Scientist: What sort of surface does this binder cover? It is a 92-residue minibinder against a bacterial DUF86 domain-containing protein.

Target sequence: MSNRNDKLLLEDILEASSKILDYTVNMNLDSFFNDEKTKDAVARNFEIIGEASNRISESVKKKNQDIDWIRLRGFRNRIVHDYFGVDFTIVWSIIENNLEELNDKVKQILSNFK

Starting binder: GREALEALQAEYKEVKAPNLAVQGVLKGRIVELFMQIEASKGKDDKLTAALYKELKETAKLLVAYMEIMDRYEYGIEMLQKEVAEEEAAANQ

Modelled complex:
């Protein structure tokens, strides 16, 4: 039987990452940096991803090692106090380079999850 | 066990200060790049594009340095849990 807690945590990660991708569609770094409401929403969803990924069982993590679970855990700490846009530049780098792939991989895991 | 935990903690202590120093340099460069972008934006499109490229590359490198520390901290946390379980079992 599948672990229902792990499924709910994966659904949280999927929802949060999907929201970030949706909120930032058609943005670039400049427009993102100047949009305080989007930055706040993204920061919240990054924290959700980090906390949820930290709570996922080792069994699920071992079965899905193509996801960098340690990286995801770190998301909860990427925005502490932005100084001259350093934290949000880091967040943008993650969105631009990693987030769509994460979203796709989580969808795949959930499609096979009982 | 405890020997593995202590070895990893010792390595972490050696790595932490130089890693944070590099992070500081990279963060400083990001701040400088933001200032340069604001000065060139709307005036020199080629320079602005080159500055954004460097900003993105600098951010990727900073993330890589931060992730090195994340991996040490995760490894230490996992070994701490393992040792705590071993010691709890030994007290029964």
């Amino acid at each position: 039987m599948s672990n229902r807690n792990d499924k709910l945590l994966l659904e949280d990660i999927l929802e949060a990452s999907s929201k970030i991708l949706d909120y930032t569609v058609n943005m670039n770094l400049d427009s993102f940096f100047n949009d305080e409401k989007t930055k706040d929403a993204v920061a919240r969803n990054f924290e959700i991803i980090g906390e949820a990924s930290n709570r996922i069982s080792e069994s699920v993590k071992k079965k899905n090692q193509d996801i960098d679970w340690i990286r995801l855990r770190g998301f909860r700490n990427r925005i502490v106090h932005d100084y001259f846009g350093v934290d949000f530049t880091i967040v943008w780098s993650i969105i631009e380079n990693n987030l769509e792939e994460l979203n796709d991989k989580v969808k795949q895991i959930l499609s096979n999850f009982k | 066990g405890r020997e593995a935990l202590e070895a990893l903690q010792a390595e972490y202590k050696e790595v932490k200060a130089p890693n944070l120093a590099v992070q500081g340099v990279l963060k400083g460069r990001i701040v400088e790049l933001f200032m340069q972008i604001e000065a060139s934006k709307g005036k020199d499109d080629k320079l602005t594009a080159a500055l954004y490229k460097e900003l993105k590359e600098t951010a990727k490198l900073l993330v890589a340095y931060m992730e090195i520390m994340d991996r040490y901290e995760y490894g230490i946390e996992m070994l701490q849990k393992e040792v705590a379980e071993e010691e709890a079992a030994a007290n029964q």

Colleague: It covers a largely hydrophobic patch of helices and loop, including target L29, F33, F84, V86 and I90, bordered by charged residues such as D30, R73 and R78. Two binder helices supply most of the contacts. All the structures and outcomes here are model predictions, untested by experiment. Each variant is compared with the parent sequence, meaning the best binder so far.

Scientist: In the binder's second helix, K60 grazes target S93 and N97. Which binds more strongly, K60→R or the parent sequence?

Colleague: Neither; they look equivalent in the predictions. Arginine only brushes target S93, so it seems to keep the charge without adding a useful contact.

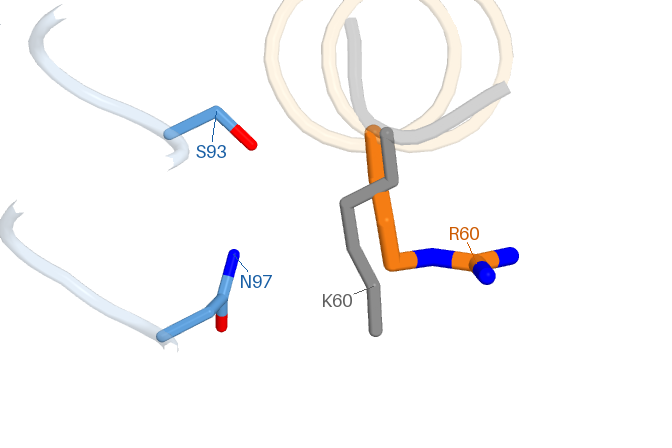
K60→R near target S93 and N97, with the old side chain gray, the new one orange and target residues blue. Throughout, dashed lines are the polar contacts of just the one model drawn; the discussion ignores those that don't recur across predictions.

Scientist: Is K60→L, which puts a hydrophobic group by those same target residues, a stronger binder or a weaker one?

Colleague: Neither; it is predicted to bind equivalently. Leucine also skims target S93 and N97, suggesting that the positive charge contributes little here.

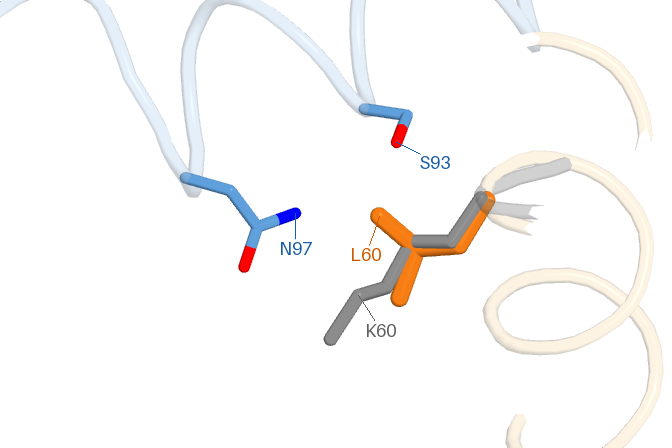
K60→L beside target S93 and N97.

Scientist: In the first helix, F34 rests against target F33 and G85. Does F34→R raise, lower or preserve binding?

Colleague: It raises predicted binding, and this variant becomes the parent sequence. Arginine keeps the contact with target F33 and hydrogen-bonds to the backbone of target F84. Its flexible chain may fit beside this loop better than a rigid ring.

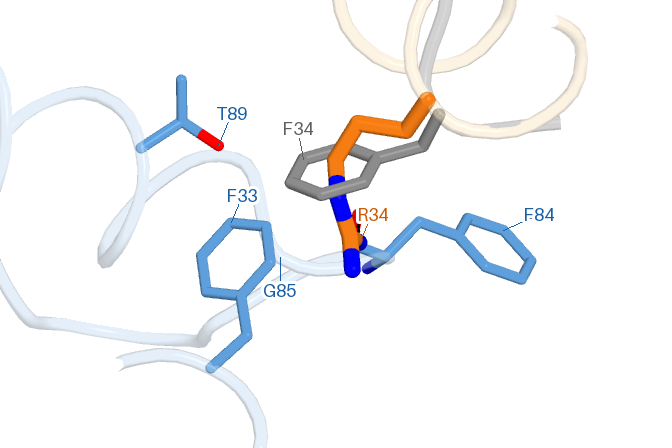
F34→R with target F33, F84, G85 and T89.

Scientist: Nearby, binder Q36 has no lasting contact with the target. How does Q36→K rank against the parent sequence?

Colleague: They are predicted to be level. Lysine finds no steady partner either, which probably leaves its charge unused.

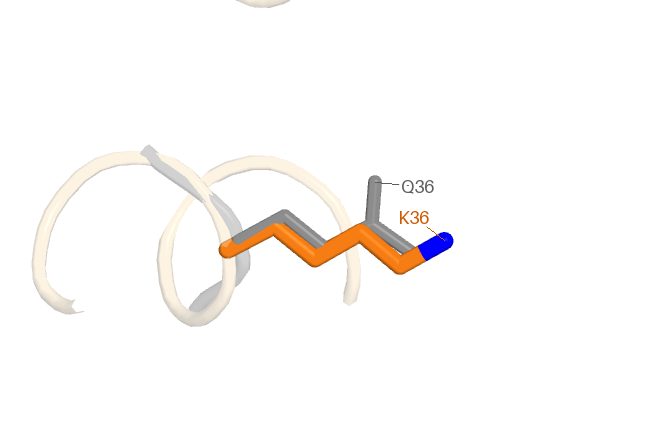
Q36→K, with no target residue close enough to show.

Scientist: E77, in the second helix, forms a salt bridge with target R73. Is E77→D stronger or weaker?

Colleague: Neither, according to the model. Aspartate is one carbon shorter but still pairs with target R73, so either length seems acceptable.

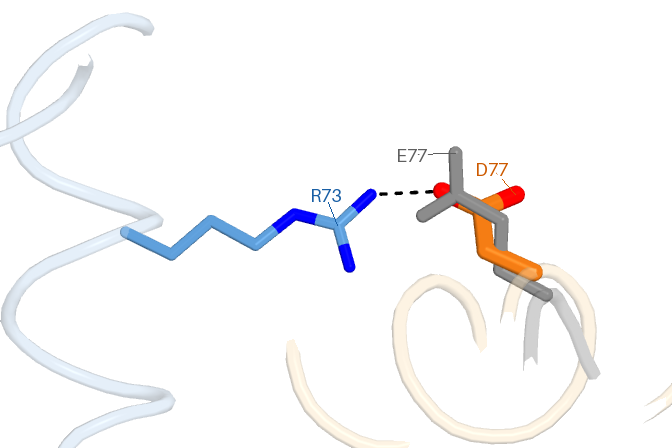
E77→D beside target R73.

Scientist: Consider R34→L, replacing the arginine that meets target F33 and the F84 backbone. What happens to binding?

Colleague: Predicted binding is preserved, and R34 stays. Leucine lies against target F33 and G85 without the hydrogen bond. The earlier gain may therefore owe more to replacing the aromatic ring than to forming that bond.

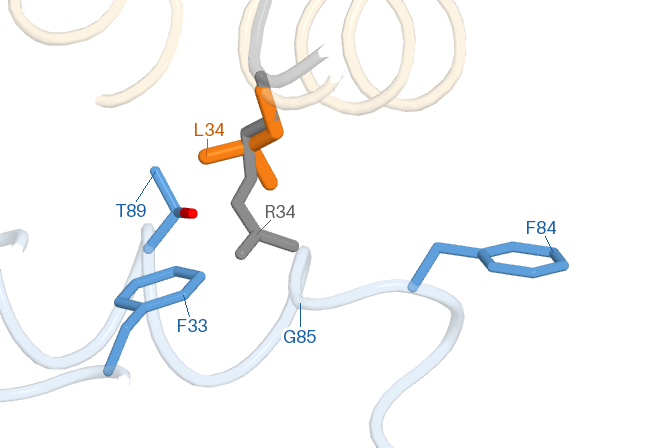
R34→L with target F33, F84, G85 and T89.

Scientist: L55, in the second helix, nestles against target L29 and T89. Which binds more strongly, L55→M or the parent sequence?

Colleague: The predictions don't separate them. Methionine keeps both contacts, and binder V31 gains one with target Y83. Either hydrophobic side chain apparently fills the space adequately.

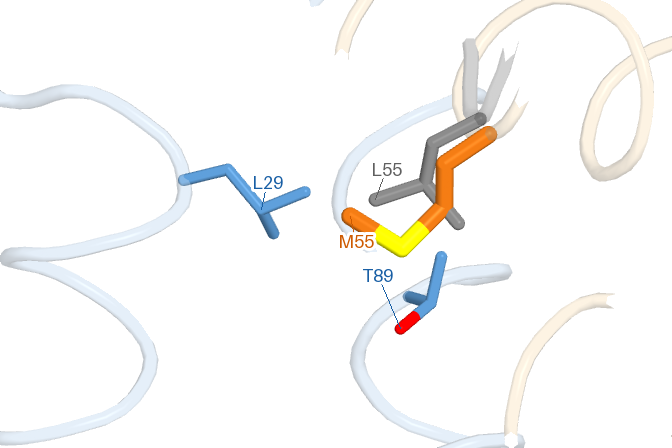
L55→M against target L29 and T89.

Scientist: With R34 in place, binder K60 lies against target N97. Is K60→R stronger or weaker in this setting?

Colleague: It is again predicted to be equivalent. Arginine keeps that contact and hydrogen-bonds to target N97, while binder V31 reaches target Y83. Such a bond may gain little because it replaces bonds to water.

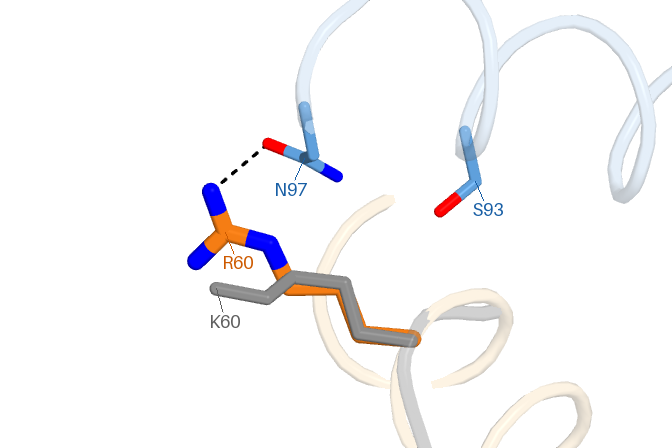
K60→R near target S93 and N97.

Scientist: Farther along that helix, M78 just reaches target E58. Does M78→Q raise, lower or preserve binding?

Colleague: It preserves computed binding. Glutamine makes equally slight contact with target E58, probably too little for its polarity to matter.

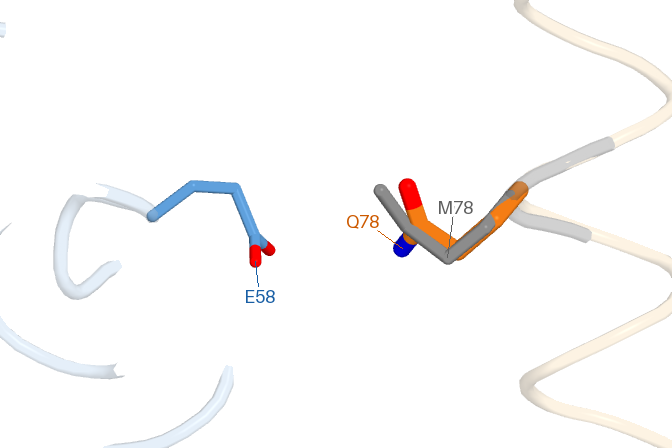
M78→Q near target E58.

Scientist: A64 sits within the second helix, without a persistent target contact. How does A64→P rank against the parent sequence?

Colleague: The variant is predicted to be stronger and is carried forward. Proline has no steady target contact either, but binder L55 gains target F33, and binder E38 no longer sits close to the like-charged target D30. Proline usually bends or disrupts helices, so it might shift how this one sits, though that explanation is uncertain.

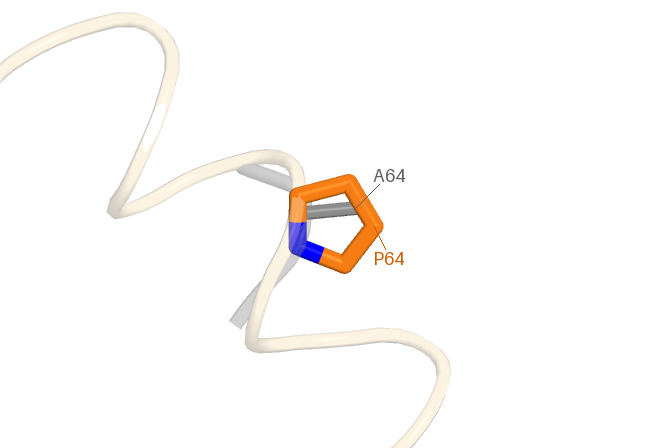
A64→P, with no target residue near enough to draw.

Scientist: M66, on the same helix, presses against target R78 and I90. Is M66→L a stronger binder or a weaker one?

Colleague: A stronger one in the predictions, and it becomes the parent sequence. Leucine touches the same residues, so the contacts alone don't explain the gain. Being less flexible, it may give up less freedom on binding.

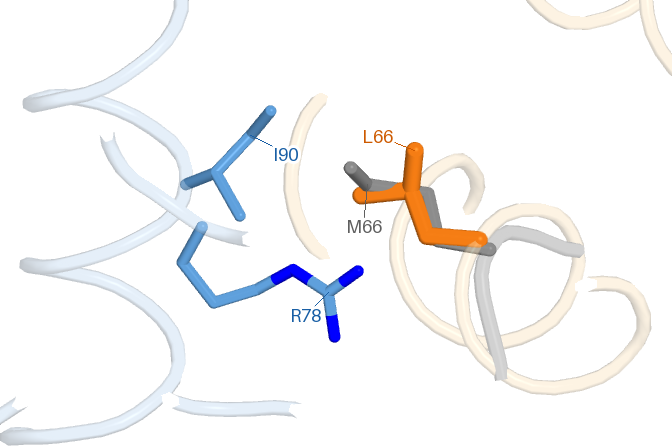
M66→L against target R78 and I90.

Scientist: Back at binder M78, with its glancing contact to target E58, what does M78→W do to binding?

Colleague: Modelled binding stays about the same. Tryptophan makes no sustained target contact, so its bulk seems wasted. Binder E73 gains a hydrogen bond to target N77, without evident benefit.

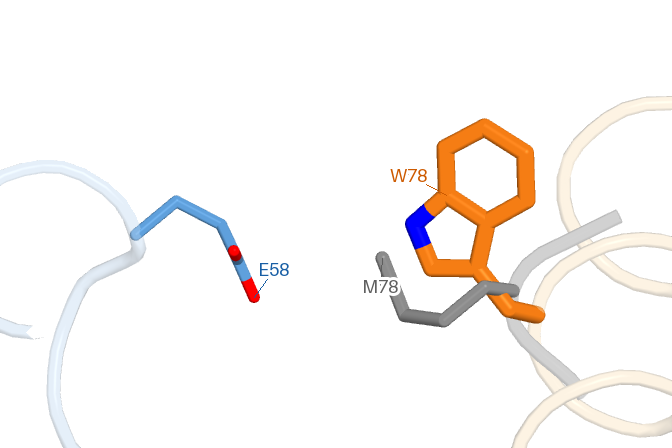
M78→W with target E58.

Scientist: E77→V removes the acid that pairs with target R73. Which binds more strongly, the variant or the parent sequence?

Colleague: Neither is predicted to lead. Valine only grazes target R73, which suggests that this salt bridge is dispensable and fits the tolerance for aspartate.

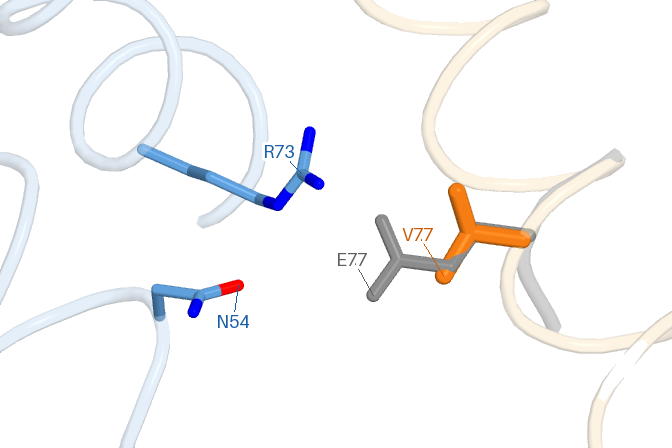
E77→V with target N54 and R73.

Scientist: I30, in the first helix, sits against target V86 and T89. Is I30→H stronger or weaker?

Colleague: Far weaker, by prediction. Yet histidine keeps both contacts, adds target G85 and hydrogen-bonds to target T89. Burying a flat, polar ring in place of a branched hydrocarbon probably costs more than those additions repay.

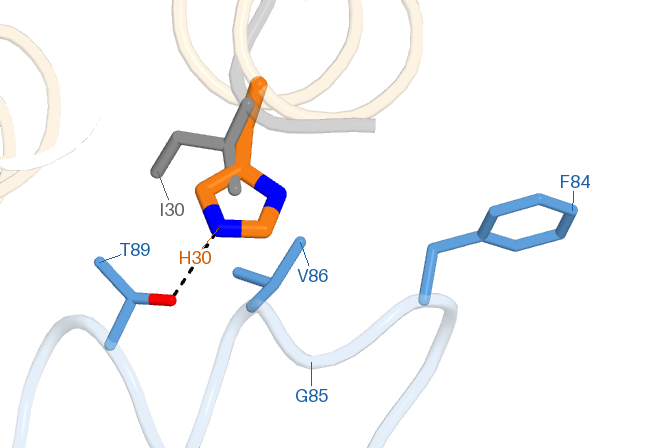
I30→H among target F84, G85, V86 and T89.

Scientist: Y52, in the second helix, leans on target L29 and D30 and hydrogen-bonds to the latter. Does Y52→L raise, lower or preserve binding?

Colleague: It lowers predicted binding. Leucine keeps only a faint contact with target L29, and binder E38 again approaches target D30. The lost ring contacts, lost hydrogen bond and added repulsion could all contribute, apparently outweighing a new hydrogen bond between binder E73 and target N77.

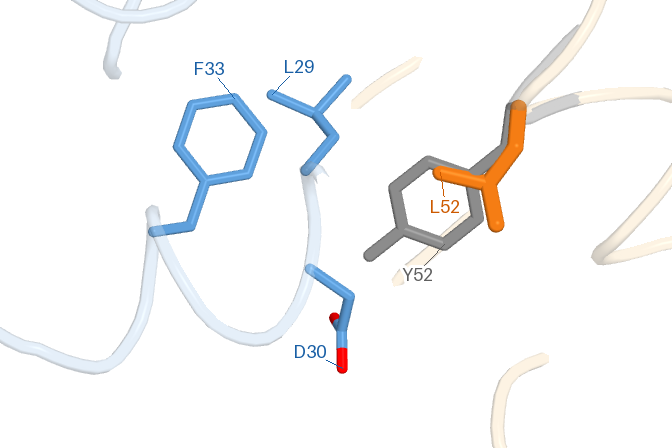
Y52→L with target L29, D30 and F33.

Scientist: R29, in the first helix, has no regular partner on the target. How does R29→L rank against the parent sequence?

Colleague: They look equivalent in the model. Leucine doesn't engage the target either, so this position probably lies outside the interface.

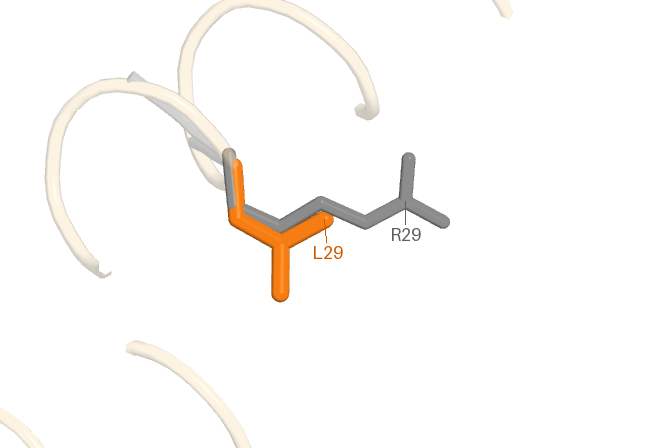
R29→L, with no target residue within drawing range.

Scientist: D70, in the second helix, hydrogen-bonds to target N77 and forms a salt bridge with target R78. Is D70→S stronger or weaker?

Colleague: It is predicted to be weaker. Serine loses both interactions and merely brushes target I70, while binder E67 comes near the like-charged target D68. A short, neutral side chain probably cannot stand in for a carboxylate serving both partners.

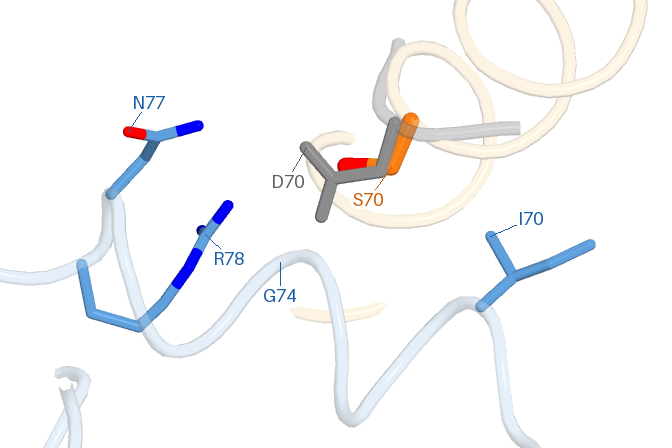
D70→S with target I70, G74, N77 and R78.

Scientist: Which design comes out best overall?

Colleague: The one carrying F34→R, A64→P and M66→L. It is predicted to bind far better than the starting binder, and its interface is modelled with confidence.

Its sequence: GREALEALQAEYKEVKAPNLAVQGVLKGRIVELRMQIEASKGKDDKLTAALYKELKETAKLLVPYLEIMDRYEYGIEMLQKEVAEEEAAANQ

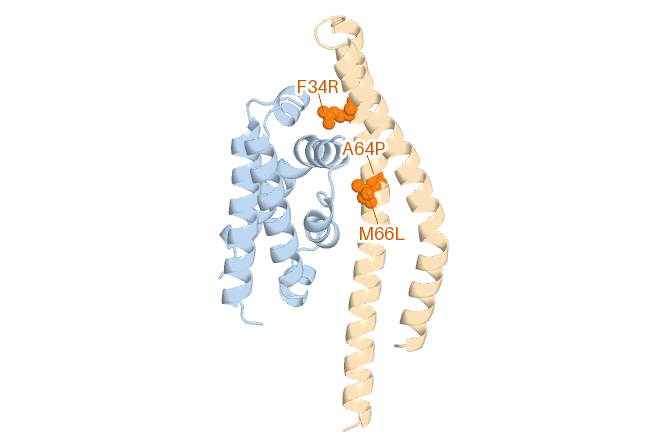
The final complex, with the target pale blue, the binder pale orange and the side chains from F34→R, A64→P and M66→L as orange spheres.

Scientist: So what does this target want from a binder?

Colleague: The predictions favor a hydrophobic center with well-placed polar contacts around it. The clearest supports are binder I30 against target V86 and T89, binder Y52 against target L29 and D30, and binder D70 paired with target N77 and R78. These appear to call for a branched hydrocarbon, a hydrogen-bonding aromatic and an acid, respectively, although each inference rests on a single replacement.

They also favor leucine over methionine at binder position 66, against target R78 and I90, and arginine over phenylalanine at 34, beside target F33, where leucine does about as well as arginine. Proline at 64 seems to help indirectly and may not transfer to another scaffold. Binder positions 29, 36, 55, 60, 77 and 78 accept the mutations discussed without gain.

The predictions argue against putting a polar ring at binder position 30, trading away the tyrosine at 52 or removing the acid at 70. An extra hydrogen bond alone is a poor guide to predicted binding; how well the whole side chain suits its surroundings seems to matter more.